# An antibody Fv against the helices of a spore coat protein

The starting design was an antibody Fv that sat across a helical surface of a spore coat protein from a Syntrophomonadaceae bacterium. All structures and outcomes described here came from computational prediction, not measurement, and real binding may differ.

Target sequence: MRKLSQNEVLALNSLLRMEVNGLAISKAVVRAVGDDKLKEMTEAGISTTESRIQGMQQFLAENQIVSGGIQ

Starting design: VH: EVQLVESGGGLVKPGGSLRLSCAASGFTISYSQMHWVRQTPEKRLEWVATIYAPEGNTYFPDSVKGRFTISRDNAKNSLYLQMNSLRAEDTAVYYCARRPSAYDPDYGFALGVWGQGTTVTVSS VL: DIVMTQTPLSLSVTPGQPASISCKSSQRLVLVDGKNQLNWYLQKPGQSPQLLIYYASNRVSGVPDRFSGSGSGTDFTLKISRVEAEDVGVYYCMQSFYISPTFGGGTKVEIK

In silico complex, binder last:
């Protein structure tokens, strides 16, 4: 596993927090959408964000220092 | 109502190939994250493949990477698992699954909807 | 990969008695929003798995309140306060923290 610098870990965690907050907002917004095409586009955006969240989480975990990086 | 129905399982010799199908109804597969999960004869559950929407990025565990391919046909609203170079340890019941949609209660990244499964037996 | 260790392998329970299933992960499953990416499934005889619990402790709509999930970080527990005949089957925990989900080995629950 590669090591990340402390600044890189902090930056990735900040981005991850932004993605998670954005996902929650997007899920709330999609419930209010009436148009079927717009719902599908919003679902696609949610799916992309979920993929990014899980990927970033895995990348961060795999590239942290062994003993208890940021959680 | 959301349903997933798998088909295409059967008996195959080691080294052979099979293509599994998963017919989706009640939602549009082109915008859904879709997964294949298998259950071994010992009743262990193993994730096998994921296809993300809409970019279509795919992911596999090392045990099947290079041998299995996941794809979807949006016109038929169907998901496929192409399995090549099959081995005895690939014997399992294969399920397709999806995460709950944003219109359902938020269940995070769980696999909320599963099909009934199709049985693949690899035996010499 | 995240290894999920589930104990016990099987339980034989008198109807109406409690049951407890442990699931331990090889690393923390808490996301930055504080939510644990740990899920519980039940596979009843002859059926496909069904989701019971998400975020470690949240019941899926329609799941009886005798099912409760708890735990955080790496240690998680599913409890059934009073086991009923319809609760028979195999229970699995699953982490959804990575793109590559992994399952516990399963716990078979039977009525004696």
């Amino acid at each position: 596993m590669r090591k990340l610098s402390q600044n890189e870990v902090l930056a990735l965690n900040s981005l991850l927090r932004m993605e998670v907050n954005g996902l929650a907002i997007s899920k709330a917004v999609v419930r209010a959408v009436g148009d079927d095409k717009l719902k599908e586009m919003t679902e696609a955006g949610i799916s992309t964000t979920e993929s990014r969240i899980q990927g970033m989480q895995q990348f961060l975990a795999e590239n942290q220092i062994v003993s208890g990086g940021i959680q | 109502e959301v349903q997933l129905v798998e088909s295409g399982g059967g008996l195959v010799k080691p080294g052979g190939s099979l293509r599994l199908s998963c017919a989706a109804s009640g939602f549009t597969i082109s915008y859904s994250q879709m997964h294949w999960v298998r259950q071994t004869p010992e009743k262990r559950l193993e994730w096998v493949a994921t296809i993300y929407a809409p970019e279509g990025n795919t992911y596999f565990p090392d045990s099947v990477k290079g041998r299995f391919t996941i794809s979807r046909d949006n016109a038929k609203n169907s998901l496929y698992l192409q399995m090549n170079s099959l081995r005895a340890e690939d014997t399992a019941v294969y399920y397709c699954a999806r995460r709950p949609s944003a219109y359902d209660p938020d269940y995070g990244f769980a696999l909320g909807v599963w099909g009934q499964g199709t049985t693949v037996t690899v035996s010499s | 990969d995240i290894v999920m260790t589930q104990t016990p392998l099987s339980l034989s329970v008198t109807p109406g008695q409690p049951a407890s299933i442990s699931c331990k992960s090889s690393q923390r499953l808490v996301l930055v929003d504080g939510k644990n990416q740990l899920n519980w499934y039940l596979q009843k005889p002859g059926q496909s798995p069904q989701l019971l619990i998400y975020y470690a402790s949240n019941r899926v709509s329609g799941v009886p309140d005798r099912f409760s999930g708890s735990g955080s970080g790496t240690d998680f527990t599913l409890k059934i306060s009073r086991v009923e005949a319809e609760d028979v089957g195999v229970y699995y925990c699953m982490q959804s923290f990575y793109i590559s989900p992994t399952f516990g080995g399963g716990t078979k629950v039977e009525i004696k």

Binder residues are marked HC (heavy chain) or LC (light chain), and unmarked residues belong to the target. Numbering is sequential along each chain.

The first two heavy-chain loops lay along the stretch from Glu40 to Gln54. From CDR-H3, HC Arg99 formed a salt bridge with Glu50 and HC Asp106 formed one with Lys27, while HC Phe109 rested against Glu50, Ile53 and Gln54. The light chain covered Leu16, Arg17 and Val20, along with the stretch from Ile53 to Ala61. Each mutant was made from the running best and compared with it.

## The heavy chain around Ser47 and Glu50

HC Q33N, in CDR-H1, was predicted to boost binding. The glutamine had hydrogen-bonded to the Ser47 backbone and to Glu50. Asparagine, one methylene shorter, kept the first bond, lost the second and settled against Ser47. The HC Tyr31 backbone also gained a bond to Ser47, and HC Phe109 reached Leu23, so the shorter amide may have let the loops sit more snugly. This mutant became the running best.

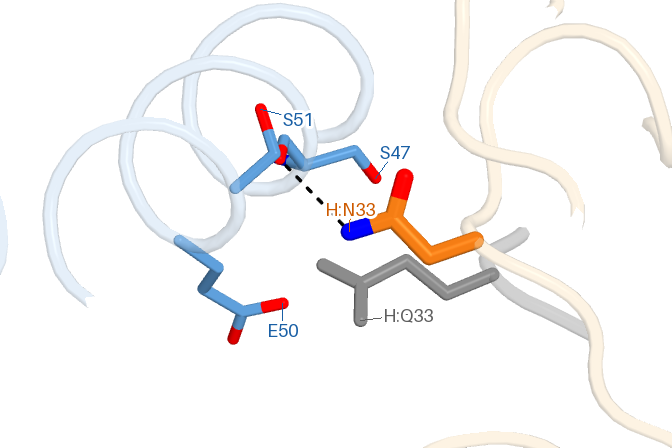
HC Q33N, with the old side chain in gray, the new one in orange and target residues Ser47, Glu50 and Ser51 in blue. Only one of the repeated predictions is pictured each time, with dashes for its possible hydrogen bonds; a bond that most other predictions lack is treated as absent in the text.

Together, HC S32D and HC R99E were predicted to be severely damaging. HC Ser32 had only grazed Ser47, but HC Arg99 had formed salt bridges with Glu43 and Glu50 and hydrogen bonds to Ser47 and the Glu43 backbone. The mutant could not be placed reliably on the target. Adding two carboxylates near two glutamates probably caused repulsion, although the share of each mutation was unknown.

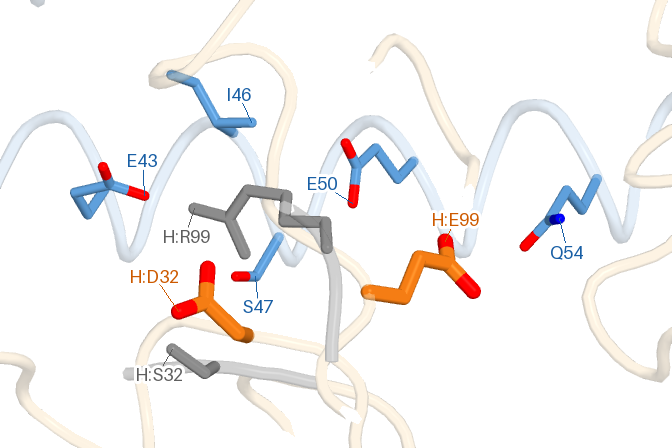
HC S32D and HC R99E, laid onto the earlier design's pose, beside Glu43, Ser47 and Glu50.

## The light chain at Val20 and Gln57

LC V32W was predicted to be tolerated, with about the same binding as before. Valine had touched Leu16, Arg17 and Val20, and tryptophan kept only the latter two. The neighbouring LC Leu31 and LC Asp33 also lost contact with Val20. The large ring apparently found room without offering a net benefit, and valine was retained.

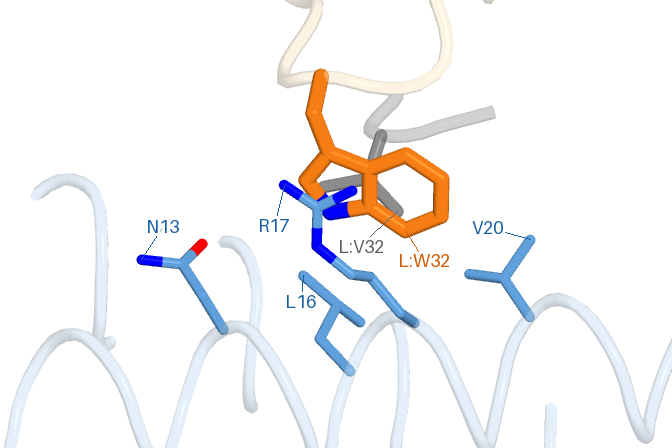
LC V32W beside Asn13, Leu16, Arg17 and Val20.

In CDR-L3, LC F97L was expected to enhance affinity. Phenylalanine had lain against Gln57 and bonded to it through its backbone. Leucine kept the packing without that bond, while LC Tyr98 gained contact with Gln57 and LC Ile99 with Gln58. The smaller side chain may have helped the whole loop fit the helix. LC F97L joined HC Q33N in the running best.

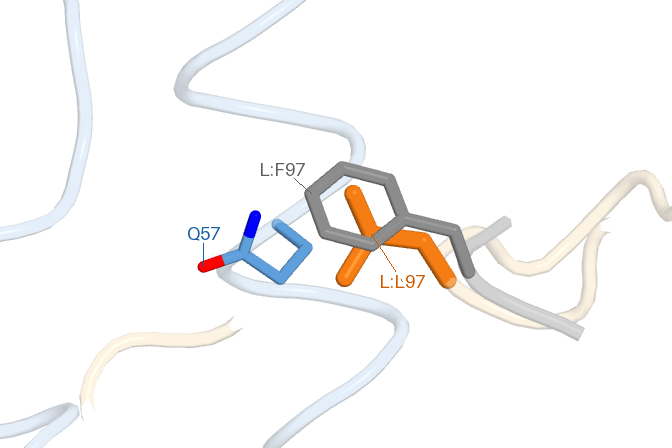
LC F97L beside Gln57.

## CDR-H3 and its neighbours across the helices

HC D106L was predicted to diminish binding. Aspartate had both touched Lys27 and formed a salt bridge with it. Leucine could still lie against the lysine but had no charge to pair with it. The salt bridges from HC Arg98 and HC Arg99 to Glu43 disappeared too, suggesting that the disturbance spread along the loop.

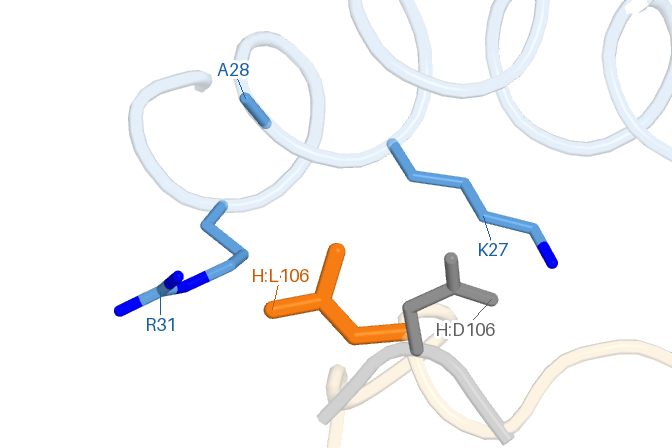
HC D106L beside Lys27, Ala28 and Arg31.

Reduced affinity was expected from HC F109D. The phenyl ring had spanned Leu23, Glu50, Ile53 and Gln54, whereas aspartate touched only Glu50 and brought a like charge close to it. The mutation probably paid twice, by giving up nonpolar packing and by introducing repulsion.

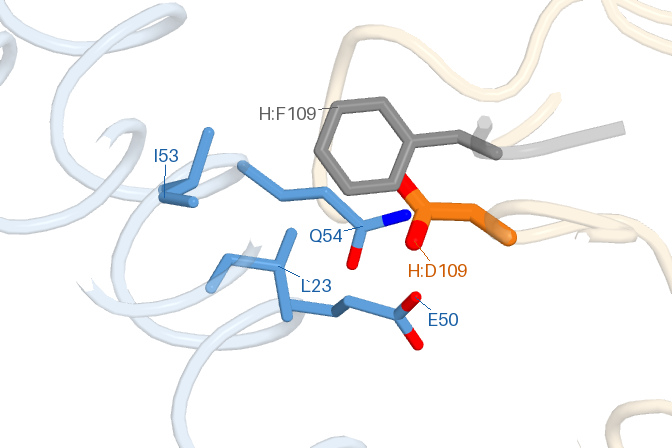
HC F109D among Leu23, Glu50, Ile53 and Gln54.

The mutant combining HC A102L with LC L31Y was predicted to be damaging. HC Ala102 had touched Val30 and Glu43, with a backbone hydrogen bond to the latter, but leucine there made no stable contact. LC Leu31 had fitted against Val20, Ile53 and Gln57. Tyrosine instead met Ile53 and Gln54 and bonded to the Glu50 backbone. HC Tyr31 and HC Asn33 lost their bonds to Ser47, hinting that the binder had shifted, though neither mutation could be blamed alone.

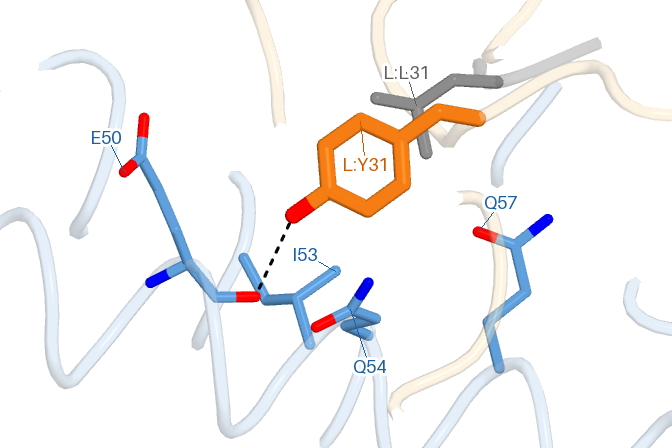
LC L31Y, with the old binder laid onto the new pose, beside Glu50, Ile53, Gln54 and Gln57.

On its own, HC R99Y was expected to reduce affinity. Arginine had bridged Glu43 and Glu50 while bonding to Ser47. Tyrosine leaned on Glu50 and bonded to Gln54, and both HC Arg98 and HC Ala102 lost their hold on Glu43. A neutral ring seemed a poor substitute for a positive charge between two acidic side chains.

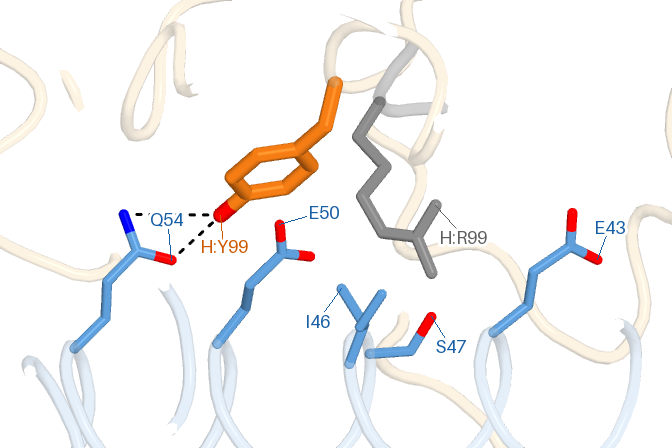
HC R99Y beside Glu43, Ser47, Glu50 and Gln54.

Pairing HC Y52H with HC R99T was predicted to diminish binding. Histidine kept the tyrosine's contact with Ser51 but hydrogen-bonded to that residue in place of Gln54. Threonine scarcely reached Glu50 and made neither of the arginine's salt bridges. The missing charge was a plausible cause, in line with HC R99Y, but the histidine could also have contributed.

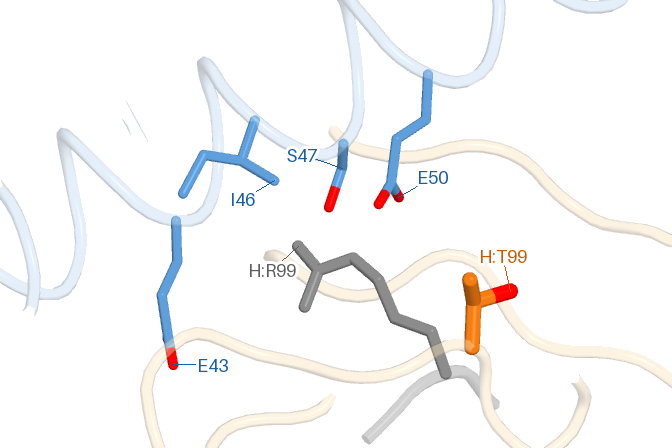
HC R99T beside Glu43, Ile46, Ser47 and Glu50.

For HC F109L with LC V32Y, the predicted effect was damaging. Leucine retained Glu50 and Gln54 but lost the ring's hydrophobic partners, Leu23 and Ile53. In the light chain, tyrosine kept Leu16 and Arg17 and bonded to Asn13, while giving up Val20, Gly68 and a backbone bond to Arg17. HC Arg99 also lost its salt bridge with Glu43 and its bond to Ser47. Poorer nonpolar packing at either site may have outweighed the gains.

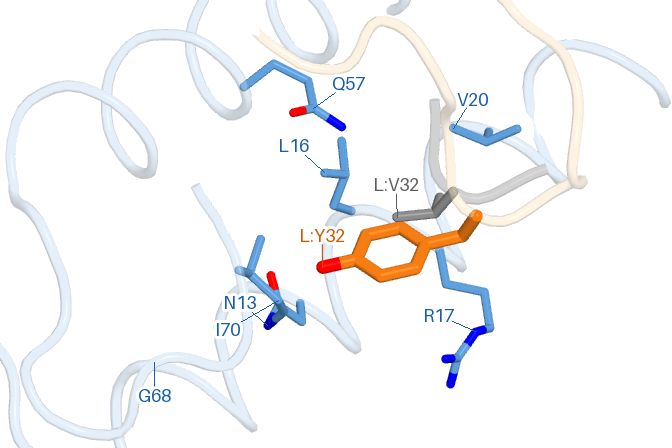
LC V32Y with Asn13, Leu16, Arg17, Val20 and Gly68.

HC G108E was expected to reduce affinity. Glycine had made only glancing contact with Lys27 and Glu50, whereas glutamate lay against Leu23 and Lys27. The added packing did not explain the result. Possible costs included an acid near Glu50, the loss of glycine's backbone freedom and the broken backbone bond from HC Ala102 to Glu43.

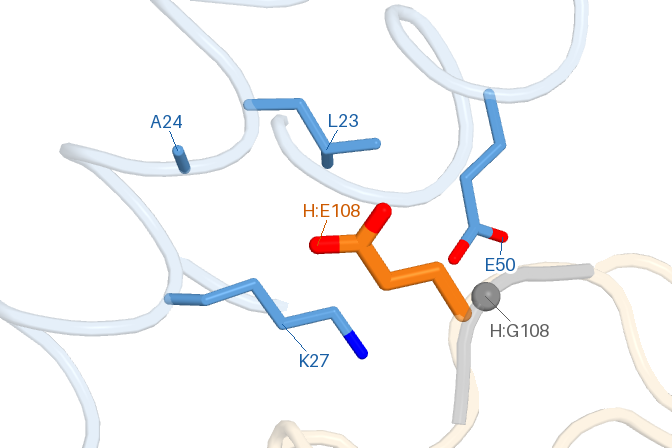
HC G108E beside Leu23, Ala24, Lys27 and Glu50.

## CDR-L1, CDR-H1 and CDR-H2

Diminished binding was predicted for LC L31S. Leucine had covered Val20, Ile53 and Gln57, while serine offered only a hydrogen bond to Gln57. Links from CDR-H3 to Glu43 were lost as well. A small polar group probably could not repay the loss of packing on two hydrophobic residues. The running best still carried just HC Q33N and LC F97L.

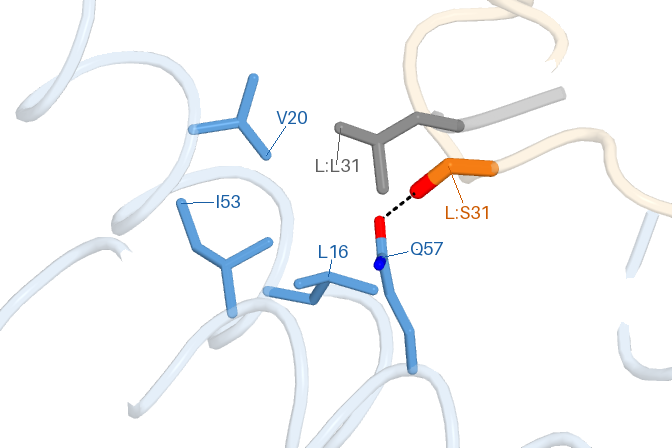
LC L31S beside Leu16, Val20, Ile53 and Gln57.

HC S32Y was predicted to be advantageous. Serine had hardly reached Glu43 or Ser47, but tyrosine lay against Glu43 and hydrogen-bonded to it. Contacts in CDR-H3 changed too: HC Arg99 gained Ile46 and HC Tyr107 gained Lys27 and Ile46, while the losses included the salt bridge from HC Arg98 to Glu43. The ring seemed to fill underused space and bring a hydroxyl within reach of the acid. This mutant became the running best.

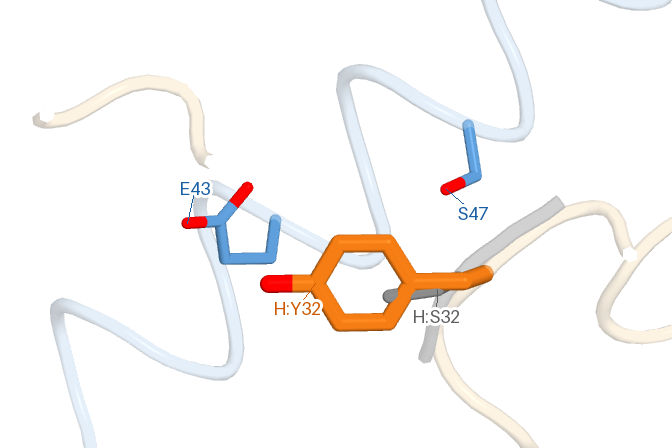
HC S32Y beside Glu43 and Ser47.

In CDR-H2, HC Y52L was expected to reduce affinity. Leucine preserved the contact with Ser51 but could not replace the tyrosine's hydrogen bond to Gln54. A bond from HC Asn33 to Glu50, present in the running best, also disappeared. Both replacements at this position had lost the link to Gln54, suggesting that the reach of the tyrosine hydroxyl mattered.

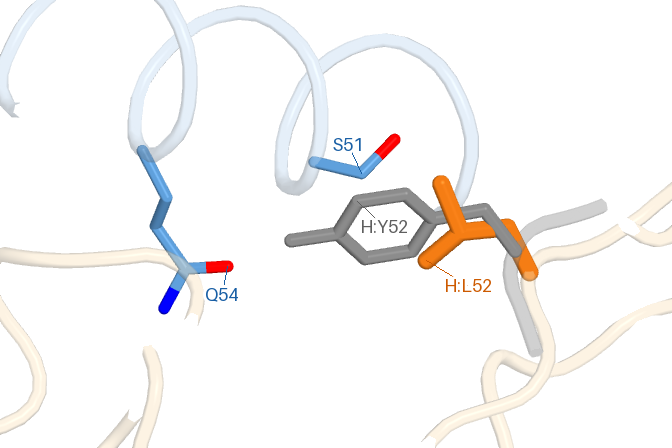
HC Y52L beside Ser51 and Gln54.

## The CDR3 loops from Glu43 to Ala61

The combination of HC A102K and LC Y98L was predicted to boost binding. Lysine gave up the alanine's backbone bond to Glu43 and found no lasting partner. Next to it, HC Tyr103 left Lys39, gained contact with Lys27 and Glu43, and hydrogen-bonded to Glu43. LC Leu98 kept the tyrosine's contacts with Gln57 and Ala61 and added Gln58. The benefit could have come from either loop, and both mutations passed into the running best.

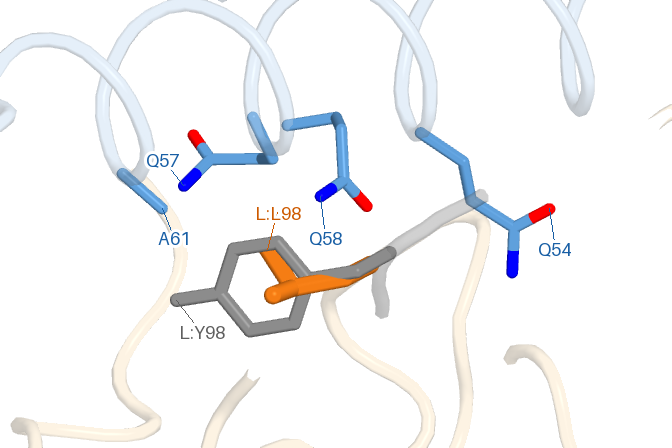
LC Y98L beside Gln54, Gln57, Gln58 and Ala61.

HC F109K was expected to reduce affinity sharply. Lysine remained against Glu50 and Gln54 but lost Leu23 and Ile53, and it formed no salt bridge with Glu50. HC Tyr103 also came away from Lys27 and Val30. Every replacement of HC Phe109 had lost the same two hydrophobic partners, so this site appeared to need a broad nonpolar surface more than a charge of either sign.

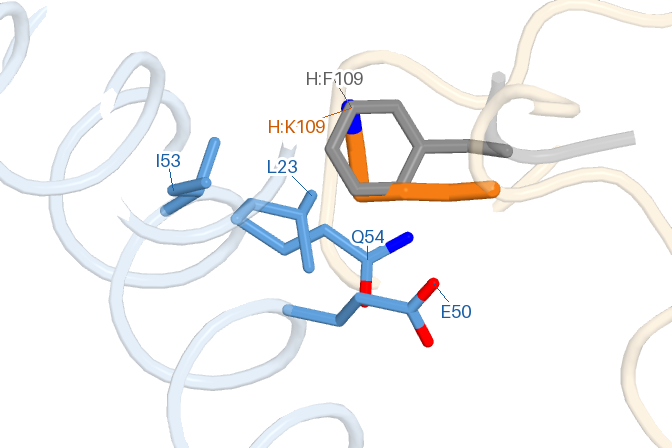
HC F109K among Leu23, Glu50, Ile53 and Gln54.

## The interface as a whole

The best design overall carried HC S32Y, HC Q33N, HC A102K, LC F97L and LC Y98L. Together they were predicted to boost binding greatly over the starting design, and the interface was modelled with confidence.

Best design: VH: EVQLVESGGGLVKPGGSLRLSCAASGFTISYYNMHWVRQTPEKRLEWVATIYAPEGNTYFPDSVKGRFTISRDNAKNSLYLQMNSLRAEDTAVYYCARRPSKYDPDYGFALGVWGQGTTVTVSS VL: DIVMTQTPLSLSVTPGQPASISCKSSQRLVLVDGKNQLNWYLQKPGQSPQLLIYYASNRVSGVPDRFSGSGSGTDFTLKISRVEAEDVGVYYCMQSLLISPTFGGGTKVEIK

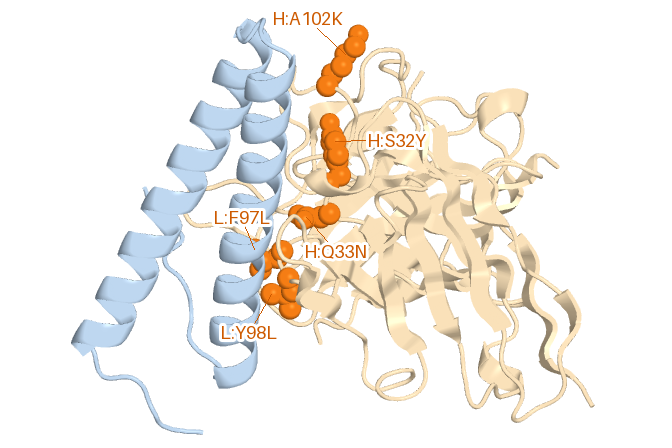
The whole final complex, with the target in pale blue, the binder in pale orange and the side chains that differ from the start as orange spheres.

At the centre of this target's site, the predictions favored a positive charge alongside an aromatic ring: HC Arg99 between Glu43 and Glu50, and HC Phe109 across Leu23 and Ile53. Around these they favored polar groups of suitable reach, namely the short amide of HC Asn33 at Ser47, HC Tyr32 at Glu43, HC Tyr52 at Gln54 and the acidic HC Asp106 at Lys27.

In the light chain, the predictions leaned toward aliphatic side chains, with LC Leu31 on Val20 and Ile53 and LC Leu97 on Gln57. Extra bulk in place of LC Val32 brought no predicted gain, and LC Leu98 and HC Lys102 were supported only as a pair. The predictions argued against placing acids near Glu43 and Glu50, including in place of HC Gly108, against trading salt bridges for neutral contacts, and against putting charged or small polar groups where the binder covered Val20, Leu23 and Ile53.